# Side-chain replacements in an antibody Fv against an ASCH domain-containing protein

The starting design was an antibody Fv modelled against an ASCH domain-containing protein from a Chloroflexota bacterium. All structures and binding outcomes here were computed, and none was measured.

Target: MTSVTEGSMEKLVLAITAEHADALLDGTRAADHRTSPPAHLPAKAYLAVVGTGTVVGECVLGERSGRTKAGWTLPVTKARRYKRPRPVADFGLQKIPRSFRYV

Starting design: VH: QVQLQQSGAELVKPGASVKLSCTPSGFSDDNYTIQWVKQRPEQGLEWIGRIFMTDGSTKYDPKFQGKATITADTSSNTAYLQLSSLTSEDTAVYYCASNGRESEEPVPRVYWGQGTTVTVSS VL: DIEMTQSPSSLGVSVGEKVTMSCKSSQNLSDGDPNLPLLAWYQQKPGQSPKLLIYWGSTRYSGVPDRFTGTGSGTDFTLTISSVKAEDLAVYYCQQSLTSVLTFGAGTKLELK

Predicted starting complex, target first:
């Protein structure tokens, strides 16, 4: 059994395109890039696909690992796709946030 | 050890359809994709599309829409590629390949099947 | 679709030579970080399935010898074999994964002189 601190870390819903979510979930992308990153990292991130009202999977966003012209690089680990998309309401939100929201 | 076992060679007539299979083994869960790649004789690799084994979600290269249909059967842990309205242009080796993640590291896990030869002849 | 252009199409070499091959994409393959381009290199030996050599432009896949080096960023990428062995004779393909529709280059065939 792998020891993880996920139960103690902050949780957020992350707004994301379907294309970007698929790439994080299948390992082709290593990181999420944001101009205004979450203040409290690492965090459990629920991947909410814009335009769908649903969360398709989850991952862990790591501490900021670099800064580029496009913003901050947030390493992604422990990505897992759900067998069924879940409505964002299951995570305590009425709609998908503009970028992210702690829950 | 992860392996991708593909179905055997197919000899088919123009206008027919064929359904190829790819059966992964050695994965600890279904958190990966199966991708399909075409290679015509003496030619390069063409990506057809992929399917998430988790939920059956697909994506295709537009030039294969209408030609290729990718499905999966979660009970048999098998992905399929169906090719319709076969022509001589469909004569090729078809590979399946997996892509997935290890839980602790942001690195890809990539495995390839042995390939299935499809020959379309009159 | 992102177009991938490889050059040369074939390359004759002797064992022990250093070889370099090029892959150019029609779009910048940076995923927000120019040090982690979404560009992979595959090796396909005669009669075999492709094998992943390099991902993210320069990171060697598990088990790949250090004589294989990927470099480049943006739209221009290079695979270098520092001292060719007979077992390296193959076709080498680059692949972009920036978009959800993946694209291979046409390949560079490495063969003996």
């Amino acid at each position: 059994m792998t020891s993880v601190t996920e139960g103690s870390m902050e949780k957020l819903v992350l707004a994301i395109t379907a294309e970007h979510a698929d790439a994080l979930l299948d390992g082709t992308r290593a990181a999420d890039h944001r101009t205004s990153p979450p203040a409290h990292l690492p965090a459990k991130a629920y991947l909410a696909v814009v335009g769908t009202g649903t969360v398709v999977g989850e991952c862990v966003l790591g501490e900021r690992s670099g800064r580029t012209k496009a913003g901050w690089t947030l390493p992604v680990t422990k990505a897992r796709r759900y067998k069924r998309p879940r409505p964002v309401a299951d995570f305590g939100l009425q709609k998908i946030p503009r970028s992210f929201r702690y829950v | 050890q992860v392996q991708l076992q593909q179905s055997g060679a197919e000899l088919v007539k123009p206008g027919a359809s064929v359904k190829l299979s790819c059966t992964p083994s050695g994965f600890s869960d279904d958190n990966y994709t199966i991708q399909w790649v075409k290679q015509r004789p003496e030619q390069g690799l063409e990506w057809i599309g992929r399917i998430f084994m988790t939920d059956g979600s697909t994506k295709y290269d537009p030039k294969f829409q209408g030609k290729a249909t990718i499905t999966a059967d979660t009970s048999s842990n098998t992905a399929y590629l169906q090719l319709s309205s076969l022509t001589s242009e469909d004569t090729a080796v078809y590979y399946c390949a997996s892509n997935g993640r290890e839980s602790e590291e942001p690195v890809p896990r990539v495995y390839w099947g042995q390939g299935t030869t499809v020959t379309v002849s009159s | 679709d992102i177009e991938m252009t490889q050059s040369p199409s074939s390359l004759g070499v002797s064992v022990g030579e250093k070889v370099t091959m090029s892959c150019k994409s029609s779009q910048n393959l940076s995923d927000g970080d120019p040090n982690l381009p979404l560009l992979a290199w595959y090796q396909q030996k005669p009669g075999q399935s492709p094998k992943l050599l390099i991902y993210w432009g320069s990171t060697r896949y598990s088990g790949v010898p250090d004589r294989f080096t990927g470099t480049g960023s943006g739209t221009d990428f290079t695979l270098t074999i520092s001292s060719v062995k007979a077992e390296d004779l193959a076709v080498y393909y680059c692949q972009q994964s920036l978009t959800s529709v993946l694209t291979f280059g046409a390949g560079t065939k490495l063969e003996l002189k």

Numbering is sequential along each chain. Binder residues carry VH or VL, and unprefixed residues belong to the target.

The Fv sat across the target's E19–A30 helix and loop and its basic V76–K83 loop. VH F52 lay between them, while VH R101 hydrogen-bonded to the backbone of L24, R29 and V76. Salt bridges joined VH D30 to K83, VH R50 to D22, VH D55 to R81, VH E104 to K78 and VL D31 to R29.

Each variant was built on and compared with the baseline, meaning the best design up to that point.

## VH D55S

VH D55, in CDR-H2, rested against R81 and K83 and formed a salt bridge with R81. Applied to this binder, serine was predicted to be detrimental to binding, and it was not kept.

Serine still touched both residues, but the salt bridge disappeared, as did the contact between VH T54 and R81. The carboxylate probably helped hold the arginine against the loop.

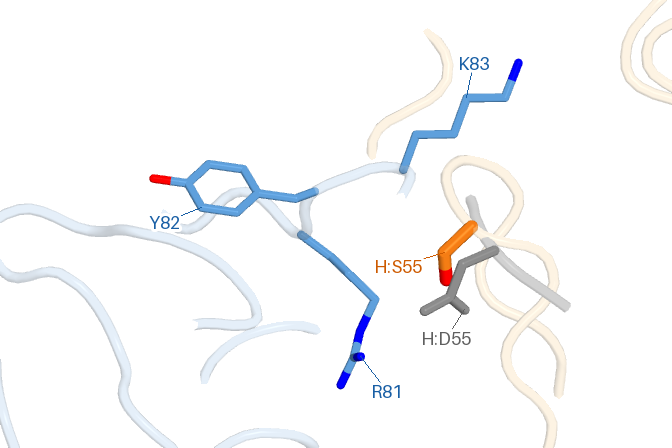
VH D55S beside target R81, Y82 and K83, with the old side chain gray, the new one orange and target residues blue. Each close-up shows one of several predicted models, with close polar atoms joined by dashes; the description keeps to bonds found in a majority of the models.

## VH V107K

VH V107, in CDR-H3, had no consistent contact with the target. In the lysine variant, the binder's predicted hold was essentially unchanged, so the baseline stood.

Lysine found no partner either, which may explain the tolerance. A backbone hydrogen bond between VH S103 and K78 was lost without evident cost.

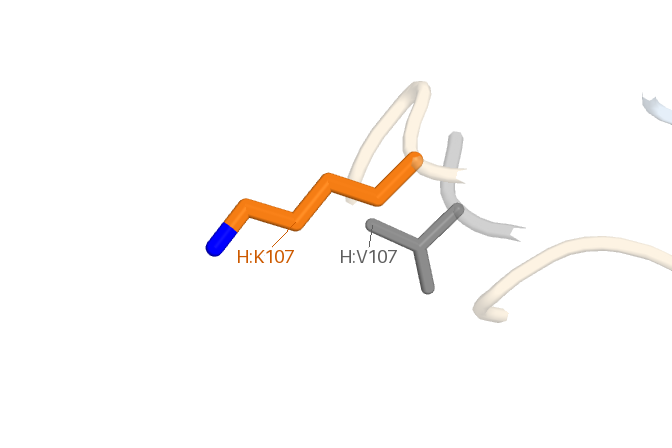
VH V107K, with no target residue near enough to be drawn.

## VH N31H

VH N31, in CDR-H1, hydrogen-bonded to the backbone of A79 and R81 and leaned on R80. With histidine there, predicted affinity worsened sharply, and the replacement was dropped.

The complex could no longer be modelled with confidence, leaving no new contacts to inspect. An asparagine amide can donate and accept hydrogen bonds in a small space, and the larger ring probably could not match that geometry.

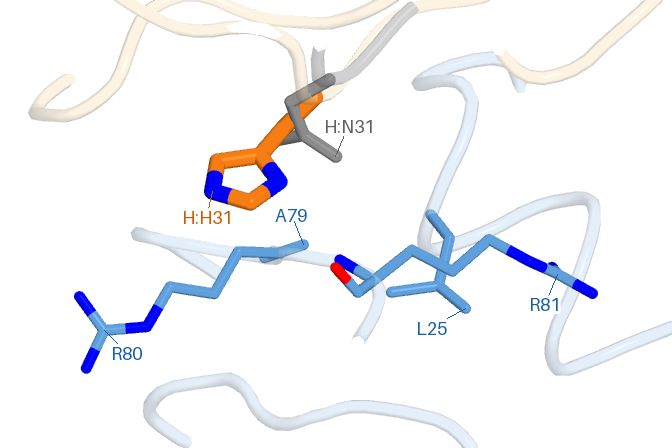
VH N31H near target L25, A79, R80 and R81.

## VH D30R and VL W56D

VH D30 paired with K83, and VL W56, in CDR-L2, lay against A30. The outcome of replacing them with arginine and aspartate, respectively, was a large predicted loss of binding. Neither was kept.

No reliable pose emerged. Arginine would have faced a like charge, while aspartate would have removed a broad aromatic surface. Either or both could have been responsible.

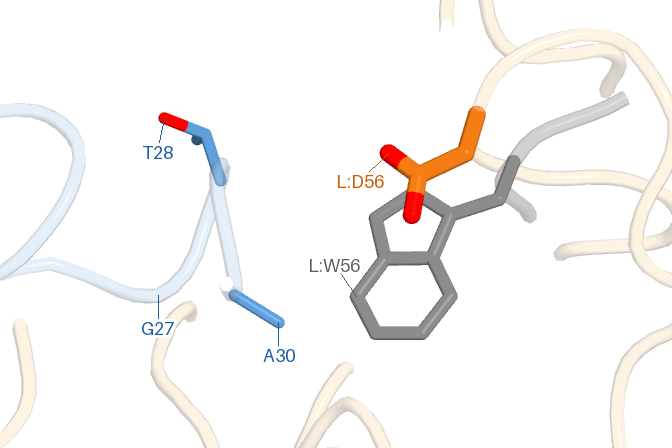
VL W56D, one of the paired replacements, near target G27, T28 and A30.

## VL T99D

VL T99, in CDR-L3, only grazed E19. The aspartate variant roughly kept its predicted affinity and did not displace the baseline.

The new carboxylate sat close to that of E19. Like charges repel, but water may have screened them at such a loose contact.

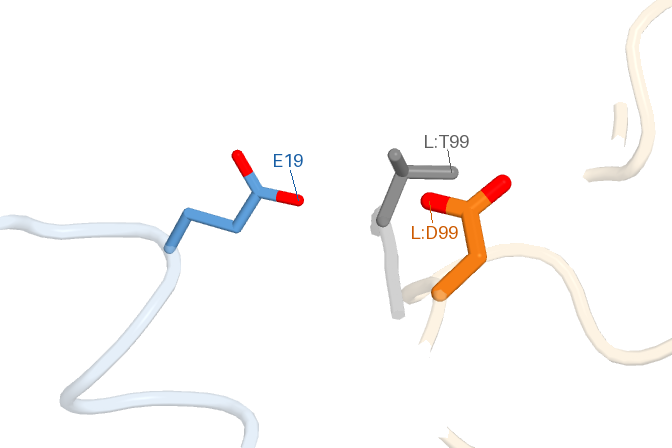
VL T99D next to target E19.

## VH F52L

VH F52, in CDR-H2, nestled among D22, L25, D26 and R81. Putting leucine there was predicted to make binding much weaker, so phenylalanine stayed.

The model gave no trustworthy placement. Leucine is hydrophobic but smaller, and it lacks the flat ring that probably spanned the helix and R81.

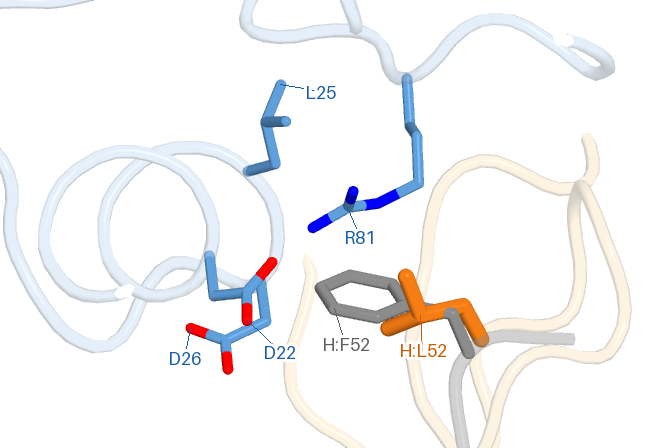
VH F52L among target D22, L25, D26 and R81.

## VH F52I

Isoleucine was next to replace the VH F52 ring between the helix and R81. It was predicted to be highly detrimental to binding and was also discarded.

Again the pose was uncertain. Together, the two aliphatic replacements suggested that this site needed the size or shape of the ring as well as hydrophobicity.

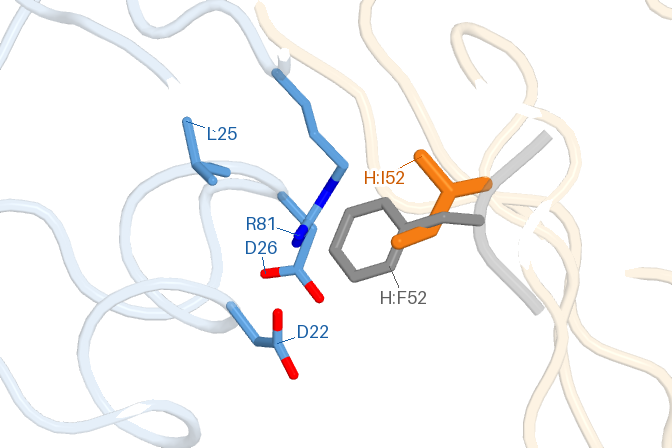
VH F52I among target D22, L25, D26 and R81.

## VL G32S

VL G32, in CDR-L1, hydrogen-bonded through its backbone to T68. In the serine variant, the computed hold on the target was about the same, and glycine remained.

Serine touched and hydrogen-bonded to the target's H33 instead, and VL D33 also gained a hydrogen bond to that histidine. The loop appeared to have traded one set of polar contacts for another of similar value.

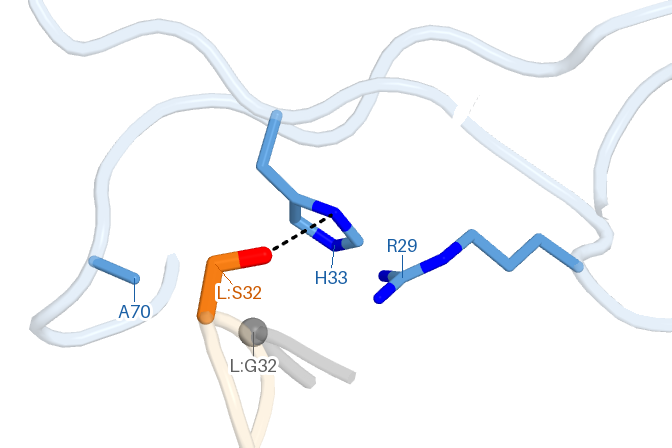
VL G32S near target R29, H33 and A70.

## VH S103Y and VL S30D

VH S103, in CDR-H3, shared a backbone hydrogen bond with K78, while VL S30, in CDR-L1, had no lasting target contact. With tyrosine and aspartate in their respective places, predicted affinity improved. Both entered the baseline.

Tyrosine preserved the backbone bond and added packing against K78, plausibly because an aromatic ring suits lysine's long hydrocarbon stem. VL D30 still had no regular partner. Neither replacement was tested alone, so the gain could only be assigned to the pair.

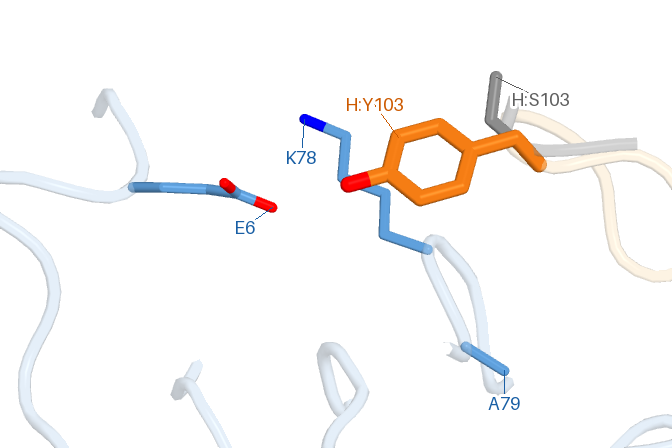
VH S103Y, one of the paired replacements, near target E6, K78 and A79.

## VH T54Y

VH T54, in CDR-H2, was tucked against R81 and K83. The outcome of a tyrosine there was a large loss of predicted binding, and the baseline stood.

No dependable complex was obtained. Tyrosine can pair well with basic side chains, but this spot may have depended on threonine's particular compact shape.

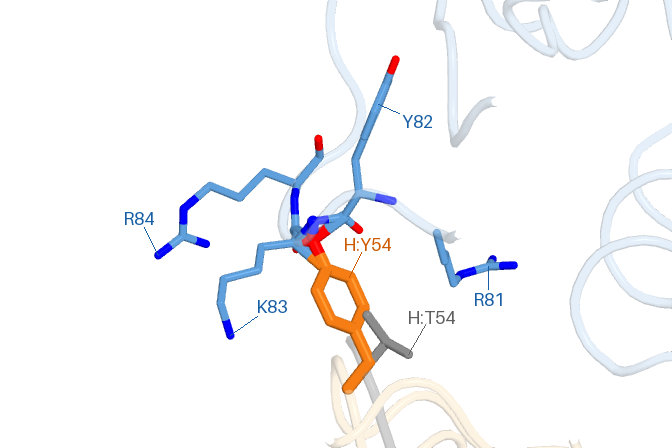
VH T54Y near target R81, Y82, K83 and R84.

## VH T54D

Aspartate was then placed at VH T54, where threonine met R81 and K83. This variant lost much of its predicted affinity and was set aside.

Its pose was unresolved despite the complementary charge. Since aspartate is small, bulk alone could not explain both results. Threonine's branched, uncharged side chain probably supplied a fit that neither replacement reproduced.

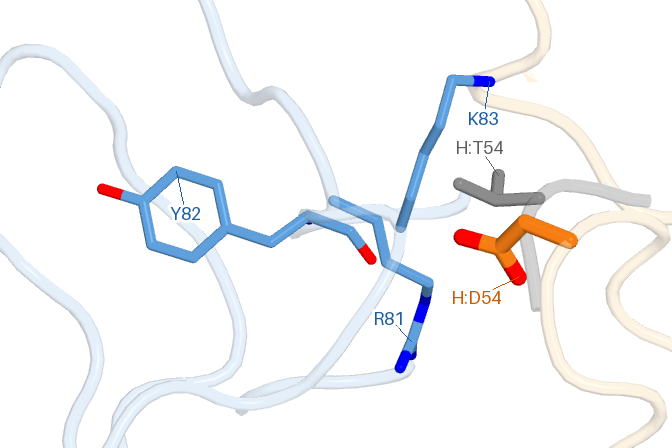
VH T54D near target R81, Y82 and K83.

## VH T54Y and VH P108T

This variant combined tyrosine at VH T54, the neighbor of R81 and K83, with threonine at VH P108, a CDR-H3 residue then without a stable target contact. Adding the pair was predicted to make binding far weaker, and neither was retained.

The binder again could not be placed reliably. VH T54Y had done the same alone, so the result showed only that VH P108T did not rescue it.

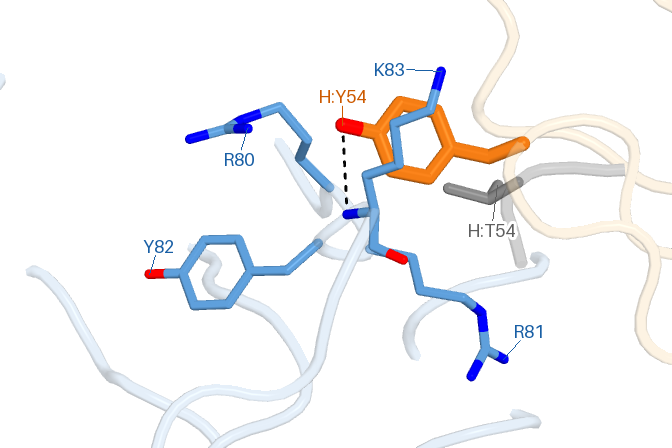
VH T54Y, from the variant also carrying VH P108T, near target R80, R81, Y82 and K83.

## VH E105K

VH E105, in CDR-H3, just brushed T77. Applied to this binder, lysine was predicted to be beneficial for binding, and it joined the baseline.

Lysine's contact with T77 was equally faint, so the contacts did not explain the gain.

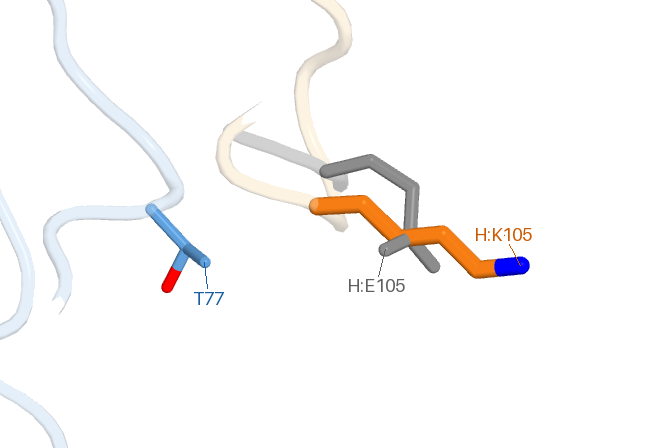
VH E105K beside target T77.

## VH T33L and VL L36F

VH T33, in CDR-H1, sat against D26, and VL L36, in CDR-L1, lightly touched A30 and T73. In the variant carrying leucine and phenylalanine at these respective positions, the predicted hold was much weaker. Both were dropped.

There was no credible pose to examine. Leucine removed a hydroxyl beside an acidic residue, and both replacements added bulk, but their effects could not be separated.

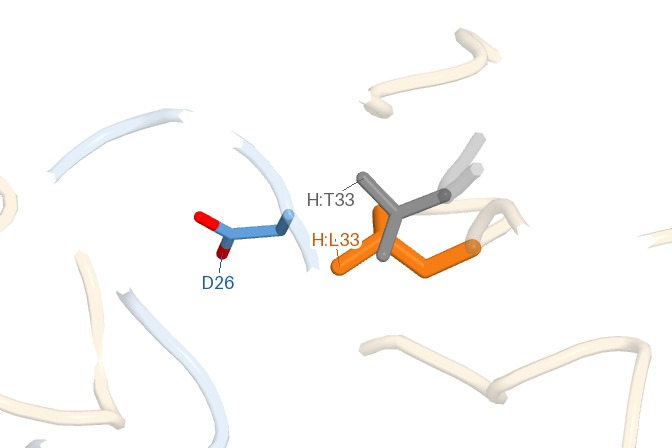
VH T33L, one of the paired replacements, beside target D26.

## VH T54H

Histidine took the place of VH T54 against R81 and K83. Predicted affinity worsened greatly, so threonine stayed.

As with tyrosine and aspartate, the complex could not be confidently modelled. That reinforced the inference that the site depended on threonine's shape.

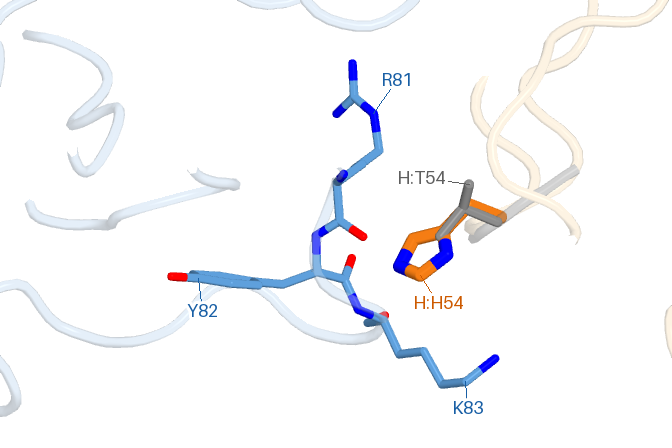
VH T54H near target R81, Y82 and K83.

## VH P108L

In the current baseline, VH P108 made only glancing contact with G27. The outcome of replacing it with leucine was a large predicted gain in binding, and this became the baseline.

Leucine settled against G27, whose lack of a side chain leaves the backbone accessible. Elsewhere, VH R101 gained a hydrogen bond to the A30 backbone, VH P106 packed against T77 and VL L36 against A30, while VH G100 lost its backbone bond to D26. Removing proline's constraint may have let CDR-H3 reseat, helping beyond the leucine contact itself.

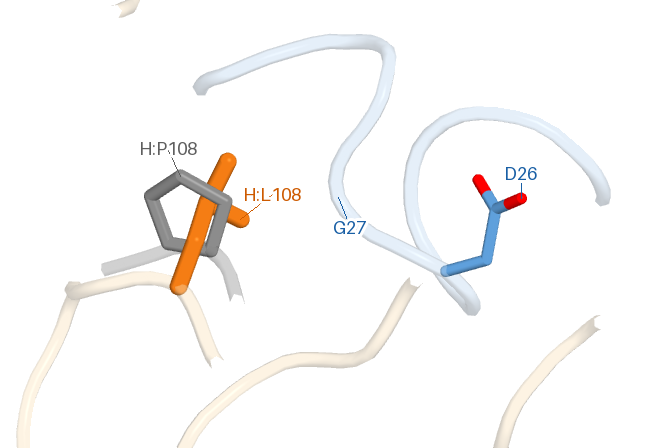
VH P108L near target D26 and G27.

## The final design and what the target favors

The best design carried VH S103Y, VH E105K, VH P108L and VL S30D. It had a confidently modelled interface and was predicted to bind far better than the start.

Final design: VH: QVQLQQSGAELVKPGASVKLSCTPSGFSDDNYTIQWVKQRPEQGLEWIGRIFMTDGSTKYDPKFQGKATITADTSSNTAYLQLSSLTSEDTAVYYCASNGREYEKPVLRVYWGQGTTVTVSS VL: DIEMTQSPSSLGVSVGEKVTMSCKSSQNLDDGDPNLPLLAWYQQKPGQSPKLLIYWGSTRYSGVPDRFTGTGSGTDFTLTISSVKAEDLAVYYCQQSLTSVLTFGAGTKLELK

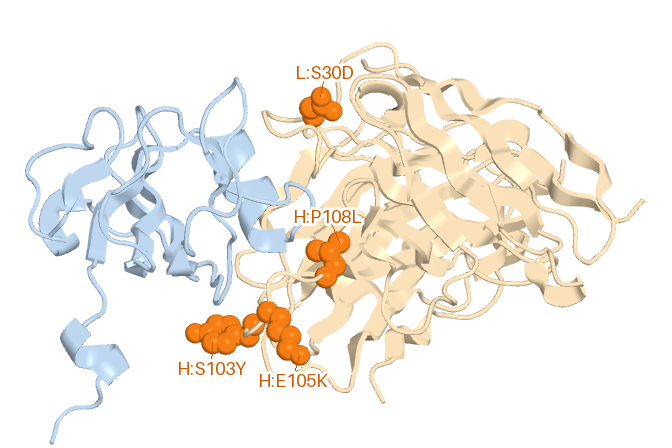
The whole final complex, with the target pale blue, the binder pale orange and side chains that differ from the start as orange spheres.

The predictions favor a precise fit along A79–K83 and the neighboring helix: a small amide at VH 31 for the target backbone, phenylalanine at VH 52, threonine at VH 54 and an acid at VH 55 for R81. In CDR-H3 they favor leucine at VH 108 over G27 and, for unclear reasons, lysine over glutamate at VH 105. Tyrosine at VH 103 against K78 is supported only together with VL S30D.

The modelled interface also used VH R101 to bond to the target backbone, VH R50 against D22, and acids facing R29, K78, R80 and K83, though none of these was tested alone.

The predictions argue against leucine or isoleucine at VH 52, histidine at VH 31, serine at VH 55, and rings or aspartate at VH 54. They also disfavor the pairs VH D30R with VL W56D and VH T33L with VL L36F. VH 107, VL 32 and VL 99 tolerated the replacements tried but offered no predicted gain.